# Side-chain swaps in a minibinder for an ECF sigma factor

The surface covered by this binder is broad and mostly helical. It joins an aromatic patch near the target's N-terminus to a hydrophobic stretch in its C-terminal half, bordered by charged side chains and a short loop. The target is an RNA polymerase sigma-70 factor of the ECF subfamily, from Bacteroidota, and the binder is a 65-residue protein with four helices.

Target sequence: MDQDIDILIALCCKNDKKAQQALYNKYASTMFAVCMRYCHSRQDAQDAFQDGFIKVFQHIQSHKRSESIEGWIRRIMVNTCIDKHRKENWIVTDTVEHQYNAQTLNHVTKEDSPVTLPTNEKLIELIQQLPKQYRTVFNMYVLEEYTHQEIANQLQISVSTSKSNLYRARKWLQNAIADENILNNK

Starting binder sequence: MTLEEMENLSDEEMIRFYLSHIYPDNLEFMVEFIFGGIEDPEEMLRRRKAAIREERERRRRERRQ

Predicted structure:
């Protein structure tokens, strides 16, 4: 029940180790999956996951009852992954030269409907291949239900850049699926 | 599942693990967002998110009764 989770949170605020373990056990699998979405390697996801839970327990007094504990933990996990991104972006300017150069990037789909839609598994594989700035915005907007304003705040980019990266992610995925259908067709 | 067990998943197992932790409505929405031929896919996505939030809030109200 929701009252039991409130008791658990209160105990975590007092550094109760059994409560901390219980909260961790409840959300560990879900939050590792979240970290996998935002990190390039399994090792980076493991590091972010561990760092993120440390931050959860350090900051759990800041959790507000108006926000679900799962959503709050998820935001910390995403922020932990993004902080690694931000440090990299600090070194590299916001000028992006990463391009997916499939020979069909400028292809316009004709009136054909997609004859063979990808499986969800294939789509996840392709999403993991997106350039990182496109992948991050796609995951936050489409899969984690962030707004463009929230993405802009988290990534320290403009709303316009967030929208542009989402559009480019969409086109990239469309082109990647179109290329696979051409190669496997028919 | 322990952290060590998660570390040892194969790539295929990791993809299934990833999929099992995405809300089902968002999986359906992901396909329509990418391939649905919609003039304004962001507006469609915004409406869908609002509908999901309303449904979650309705379920919470029913549990509180």
């Amino acid at each position: 029940m929701d009252q039991d989770i409130d008791i658990l949170i209160a105990l975590c605020c007092k550094n109760d180790k059994k409560a901390q373990q219980a909260l961790y056990n409840k959300y560990a699998s879900t939050m590792f999956a979240v970290c996998m979405r935002y990190c390039h390697s399994r090792q980076d996801a493991q590091d972010a996951f561990q760092d993120g839970f440390i931050k959860v327990f350090q900051h759990i007094q800041s959790h507000k009852r108006s926000e679900s504990i799962e959503g709050w933990i998820r935001r910390i996990m995403v922020n932990t992954c993004i902080d690694k991104h931000r440090k990299e972006n600090w070194i590299v300017t916001d000028t992006v030269e990463h391009q997916y150069n499939a020979q069909t990037l400028n292809h316009v789909t004709k009136e054909d409907s997609p004859v063979t839609l990808p499986t969800n598994e294939k789509l996840i594989e392709l999403i993991q291949q997106l350039p990182k700035q496109y992948r991050t915005v796609f995951n936050m907007y489409v899969l984690e239900e962030y707004t463009h304003q929230e993405i802009a705040n988290q990534l320290q980019i403009s709303v316009s850049t967030s929208k542009s990266n989402l559009y480019r992610a969409r086109k990239w995925l469309q082109n990647a699926i179109a290329d696979e259908n051409i190669l496997n067709n028919k | 599942m322990t952290l060590e067990e998660m570390e040892n998943l194969s790539d295929e197992e990791m993809i299934r693990f990833y999929l099992s932790h995405i809300y089902p409505d968002n999986l359906e929405f992901m396909v329509e967002f990418i391939f649905g031929g919609i003039e304004d896919p962001e507006e469609m996505l915004r409406r869908r998110k609002a509908a999901i939030r309303e449904e979650r809030e309705r379920r919470r109200r029913e549990r509180r009764q």

Every structure and binding outcome described here is computed rather than measured.

Each trial makes one or two swaps in the reference, the best design so far, and is compared with it. The starting binder is the first reference, and swaps are carried forward only when the variant improves on the current one.

## Trial 1: K49R

Binder K49, in helix 4, hydrogen-bonds to the backbone of target Y141 and Y146 and lies against E145. With K49R on the binder, predicted binding is flat.

Arginine bonds instead to the backbone of target V142 and forms a salt bridge with E145, while binder R56 loses its own bridge to E145. One set of polar contacts seems simply to replace another.

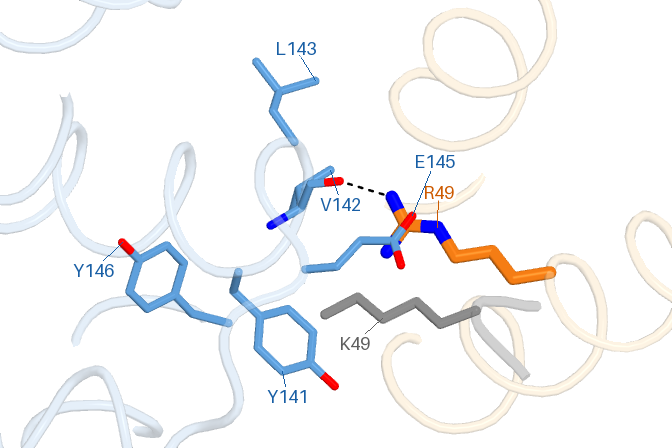
K49R, with the old side chain in gray, the new one in orange, and target Y141, V142, E145 and Y146 in blue. Throughout, dashed lines are the polar contacts of just the one model drawn; some don't hold up in repeat predictions, and the text doesn't count them.

## Trial 2: L19H

In helix 2, binder L19 rests against target N120, E121 and I124. For the L19H variant, the predicted strength of binding shrinks.

The variant cannot be placed reliably on the target, so its contacts are unknown. A polar, flat imidazole is probably a poor substitute for leucine against the aliphatic I124.

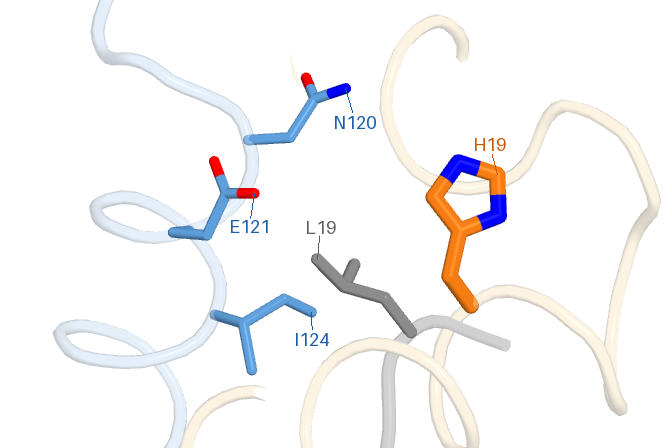
L19H beside target N120, E121 and I124.

## Trial 3: F35V

Binder F35 ends helix 3 and touches target L117, P118, Q174 and I177. Here F35V is expected to keep binding steady.

Valine retains only the contact with L117. The reach of the aromatic ring appears dispensable, at least when a smaller hydrophobic group remains.

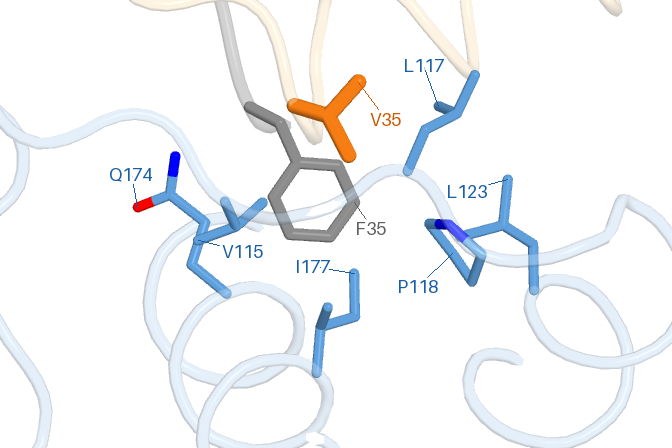
F35V with target L117, P118, Q174 and I177.

## Trial 4: M30D

Binder M30 extends from helix 3 among target L123, I124, I127 and F138. Our model suggests that M30D severely hinders recognition of the target.

No dependable bound structure emerges. The likely cause is that aspartate would have to shed water to enter a hydrophobic pocket that offers its charge no partner.

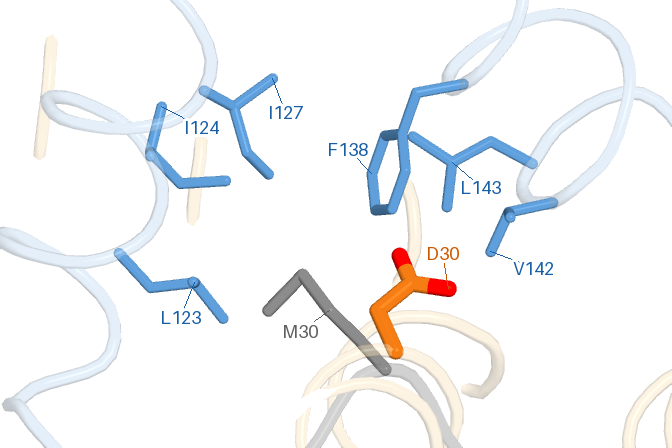
M30D among target L123, I124, I127 and F138.

## Trial 5: D11T/I52H

Binder D11, in helix 2, forms a salt bridge with target R42, while I52 in helix 4 grazes target E145. In silico, D11T/I52H should not alter affinity for the target.

Threonine only brushes R42, and histidine remains at the fringe of E145. The lost bridge may be worth little, as is common when water competes for both charges.

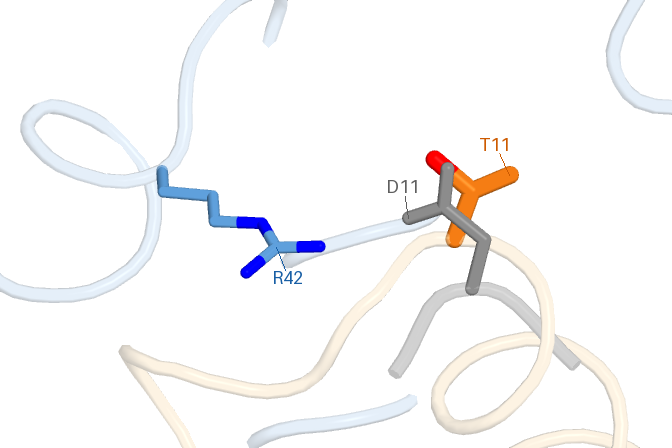
D11T next to target R42.

## Trial 6: E7L

In helix 1, binder E7 touches target Q46 and hydrogen-bonds through its backbone to target R42. With E7L on the binder, predicted binding goes up, and this variant becomes the reference.

Leucine keeps the backbone bond and packs against target F32, R42 and Q46. It plausibly extends the hydrophobic cover that binder L3, M6 and M14 give F32. Elsewhere, binder R53 gains a salt bridge to target E145.

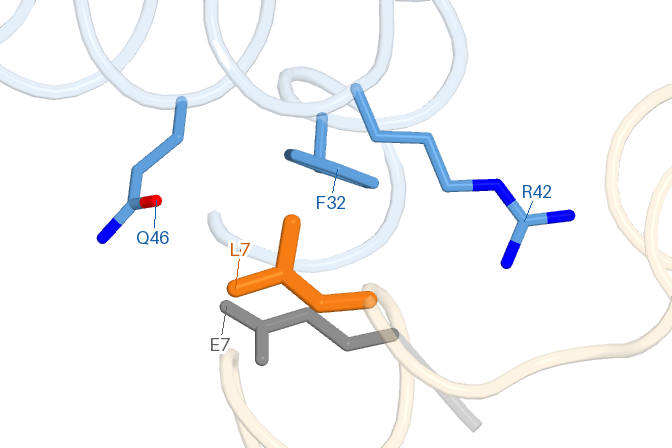
E7L with target F32, R42 and Q46.

## Trial 7: L45F

Binder L45, in helix 4, sits against target Y141 and V142. For the L45F variant, the computed strength of binding persists, so the reference keeps leucine.

The ring meets target Y141 and E145. Binder N26 gains hydrogen bonds, but binder E42 and K49 lose contacts with target Y141, and these changes may cancel.

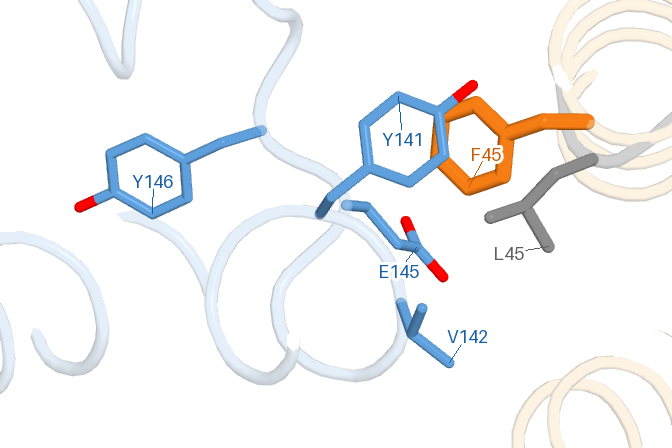
L45F near target Y141, V142, E145 and Y146.

## Trial 8: L27D

Binder L27, in helix 3, leans on target N120. Here L27D is predicted to lower binding sharply.

The bound arrangement is uncertain, and the modest original contact does not explain so large a loss. Aspartate may destabilize the helix or bring a charge too close to the hydrophobic interface.

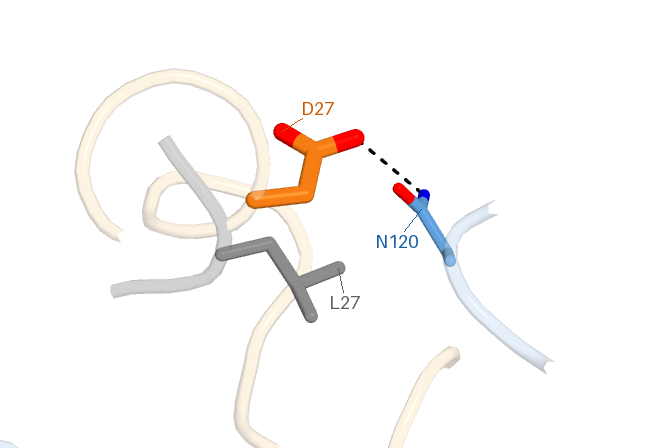
L27D beside target N120.

## Trial 9: H21Q/R46M

Binder H21, in helix 2, contacts target S29, T30 and A33, whereas R46 in helix 4 scarcely reaches target Y141. Our model suggests that H21Q/R46M does not affect recognition of the target.

Glutamine preserves the packing and hydrogen-bonds to the side chain and backbone of T30. Methionine finds no lasting partner, and binder F17 loses contact with target F32, perhaps offsetting the new bonds.

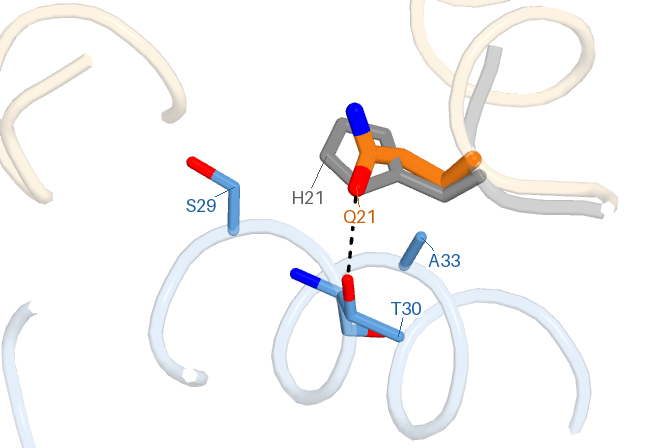
H21Q with target S29, T30 and A33.

## Trial 10: K49E

In the reference, binder K49 hydrogen-bonds to the backbone of target Y141 and touches E145. In silico, the charge reversal K49E should greatly raise affinity for the target. It joins E7L in the reference.

The binder shifts on the target, and glutamate packs against target Y141 and T147 while accepting a hydrogen bond from the backbone of H148. That residue begins a helix, where free backbone NH groups suit a carboxylate. Neither lysine nor arginine can play this role, which may explain why K49R made no difference. Binder Y18 and N26 also gain hydrogen bonds, so the benefit may be spread across the interface.

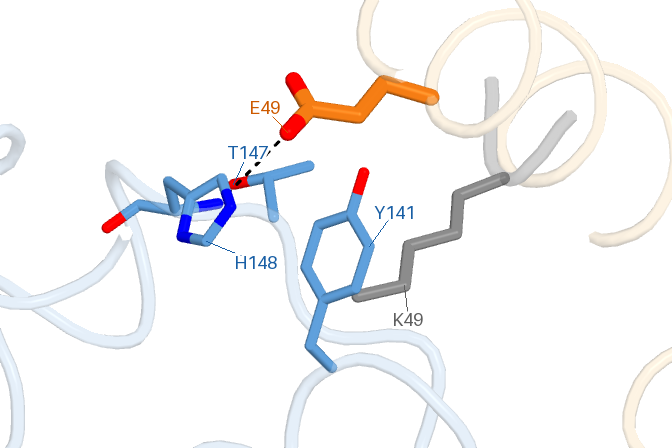
K49E with target Y141, T147 and H148, the old binder superimposed on the new pose.

## Trial 11: F33Y

Binder F33, in helix 3, lies among target F138, L166, Y167 and R170, with a backbone hydrogen bond to R170. With F33Y on the binder, modelled binding stays level.

Tyrosine holds on to L166 and R170 but loses F138 and Y167. Gains elsewhere, including a hydrogen bond from binder E49 to target Y141, may compensate.

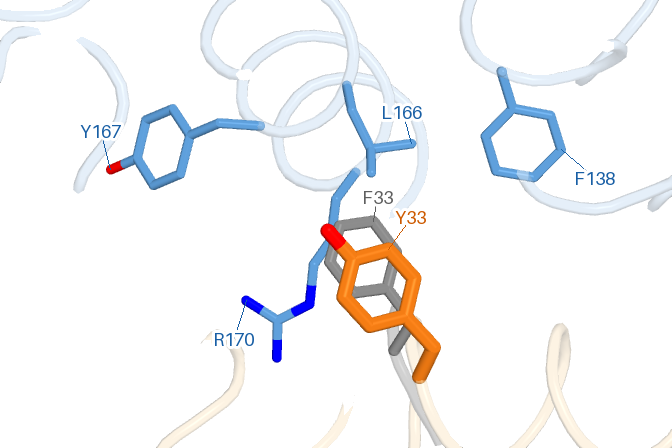
F33Y among target F138, L166, Y167 and R170.

## Trial 12: L45F/E55A

Binder L45 now touches target Y141, H148 and K163, while E55, farther along helix 4, has no consistent target contact. For the L45F/E55A variant, the predicted strength of binding grows, and both swaps enter the reference.

Phenylalanine keeps leucine's partners and adds target Y167, and alanine just brushes target E145. The shifted binder may offer the ring a better site than it had in trial 7. Alanine, however, favors helices and removes a negative charge near E145, so neither swap can be given the credit alone.

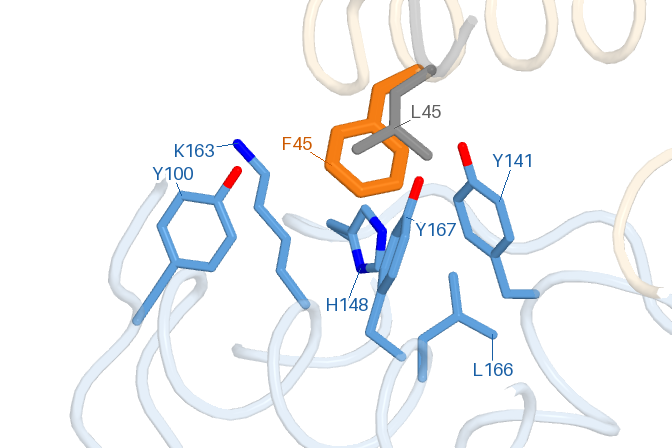
L45F with target Y141, H148, K163 and Y167.

## Trial 13: V31T/R60K

Binder V31, in helix 3, skims target L117, N120 and L123, and R60 in helix 4 lies along target R65, S66 and E67. Here V31T/R60K keeps computed binding steady.

Threonine lightly touches N120, and lysine stays against S66 and E67. Both swaps are modest in shape and probably too peripheral to matter.

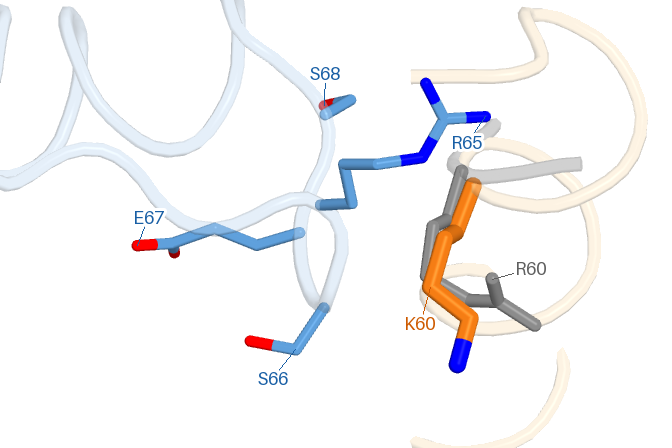
R60K along target R65, S66, E67 and S68.

## Trial 14: M30E

Binder M30 now nestles against target L123, F138 and V142. Our model suggests that M30E strongly hinders recognition of the target.

Glutamate reaches the same residues, although binder F17, H21 and Y23 lose contacts elsewhere. Taken with M30D, this points to the cost of burying a charge more than to side-chain length. A residue can occupy a pocket without suiting its chemistry.

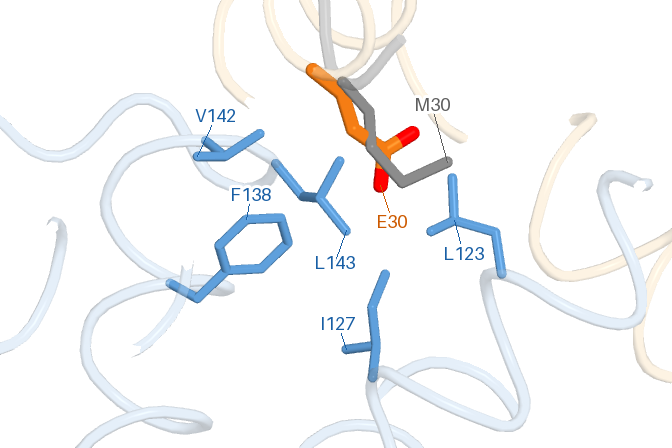
M30E among target L123, F138 and V142.

## Trial 15: N26G/R63S

Binder N26, in helix 3, hydrogen-bonds to target E145 and the backbone of L143. Binder R63, late in helix 4, forms a salt bridge with target D6 but lies near the like charge of target R65. In silico, N26G/R63S should leave affinity for the target about the same.

Glycine makes only glancing contact with target V142 and L143, and serine rests on target S68. The lost polar bonds may be of little net value, or relief from repulsion may balance them.

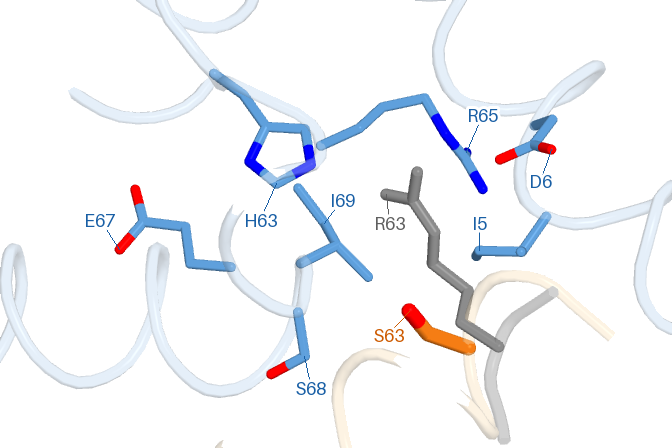
R63S near target D6, R65 and S68.

## Trial 16: R56H

In helix 4, binder R56 pairs with target E150 and bonds to the backbone of E145, close to the positively charged target R75. With R56H on the binder, predicted binding is essentially unchanged.

Histidine packs against E145 and hydrogen-bonds to it. Losing an attraction and a repulsion together plausibly leaves little net effect.

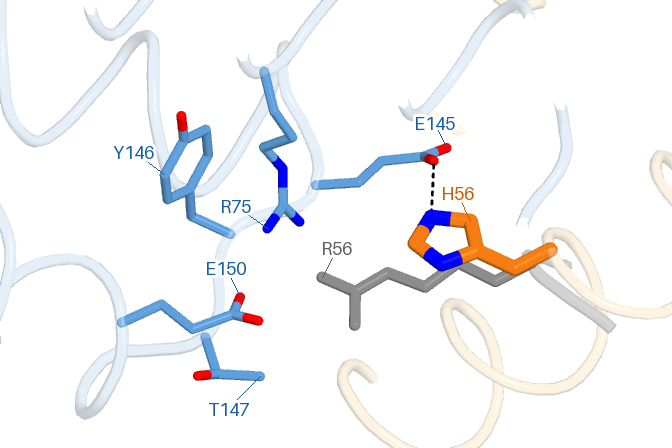
R56H with target R75, E145 and E150.

## Trial 17: L7F/E42I

Binder L7 touches target F32, R42 and Q46. Binder E42, in helix 4, hydrogen-bonds to target Y100 and forms a salt bridge with K163. For the L7F/E42I variant, the modelled strength of binding shrinks.

Phenylalanine leaves R42 and reaches target F49 and Q50, while binder L3 loses its hold on F32 and Q50. Isoleucine makes no stable contact. The ring may crowd L3, or the lost glutamate bonds may matter, and the paired swaps cannot separate these explanations.

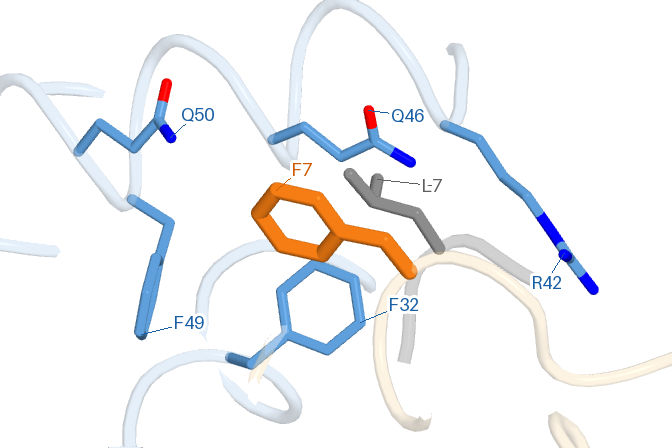
L7F with target F32, R42, Q46, F49 and Q50.

## Trial 18: F45Y

Binder F45 is surrounded by target Y141, H148, K163 and Y167. Here F45Y is predicted to keep binding steady, and the reference retains phenylalanine.

Tyrosine contacts only H148 and K163. The site seems to accept either ring, although the contacts do not explain why reduced packing costs so little.

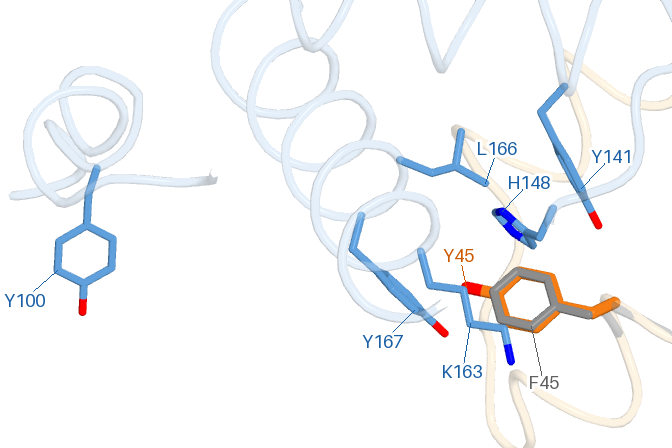
F45Y among target Y141, H148, K163 and Y167.

## The best design: E7L/L45F/K49E/E55A

The reference established in trial 12 is the best design overall. It is predicted to bind far better than the starting binder, and its interface is modelled with confidence.

Final binder sequence: MTLEEMLNLSDEEMIRFYLSHIYPDNLEFMVEFIFGGIEDPEEMFRRREAAIREARERRRRERRQ

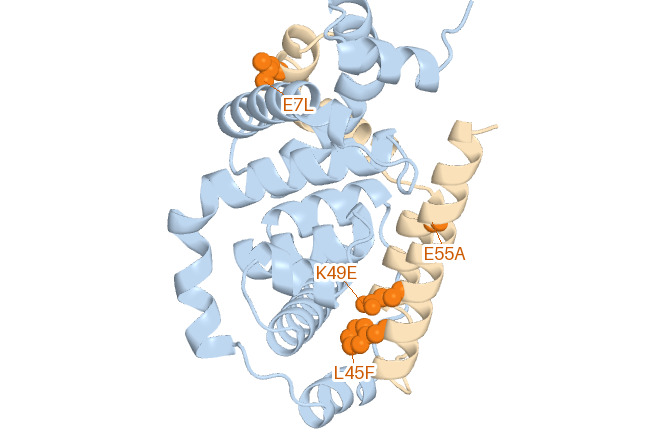
The whole final complex, with the target in pale blue, the binder in pale orange, and the E7L/L45F/K49E/E55A side chains as orange spheres.

## What this target wants from a binder

The predictions favor a hydrophobic center, with binder L19, L27 and M30 facing the target surface formed by N120, L123, I124, F138 and V142. Nearby, binder position 33 accepts phenylalanine or tyrosine, and position 35 tolerates a smaller hydrophobic residue. At the patch around target F32, leucine is favored over glutamate at binder position 7.

On helix 4, the largest predicted gain comes from glutamate at position 49, which accepts a hydrogen bond from the backbone of target H148. In that setting, an aromatic residue at binder position 45 together with alanine at 55 is favored as well. Polar contacts from binder positions 11, 26, 56 and 63 appear replaceable.

The predictions argue most strongly against acidic side chains at binder position 30 and aspartate at 27. They also disfavor histidine at 19 and the combination of phenylalanine at 7 with isoleucine at 42. Overall, they favor keeping the center nonpolar and placing charge where the target offers it a hydrogen-bonding partner.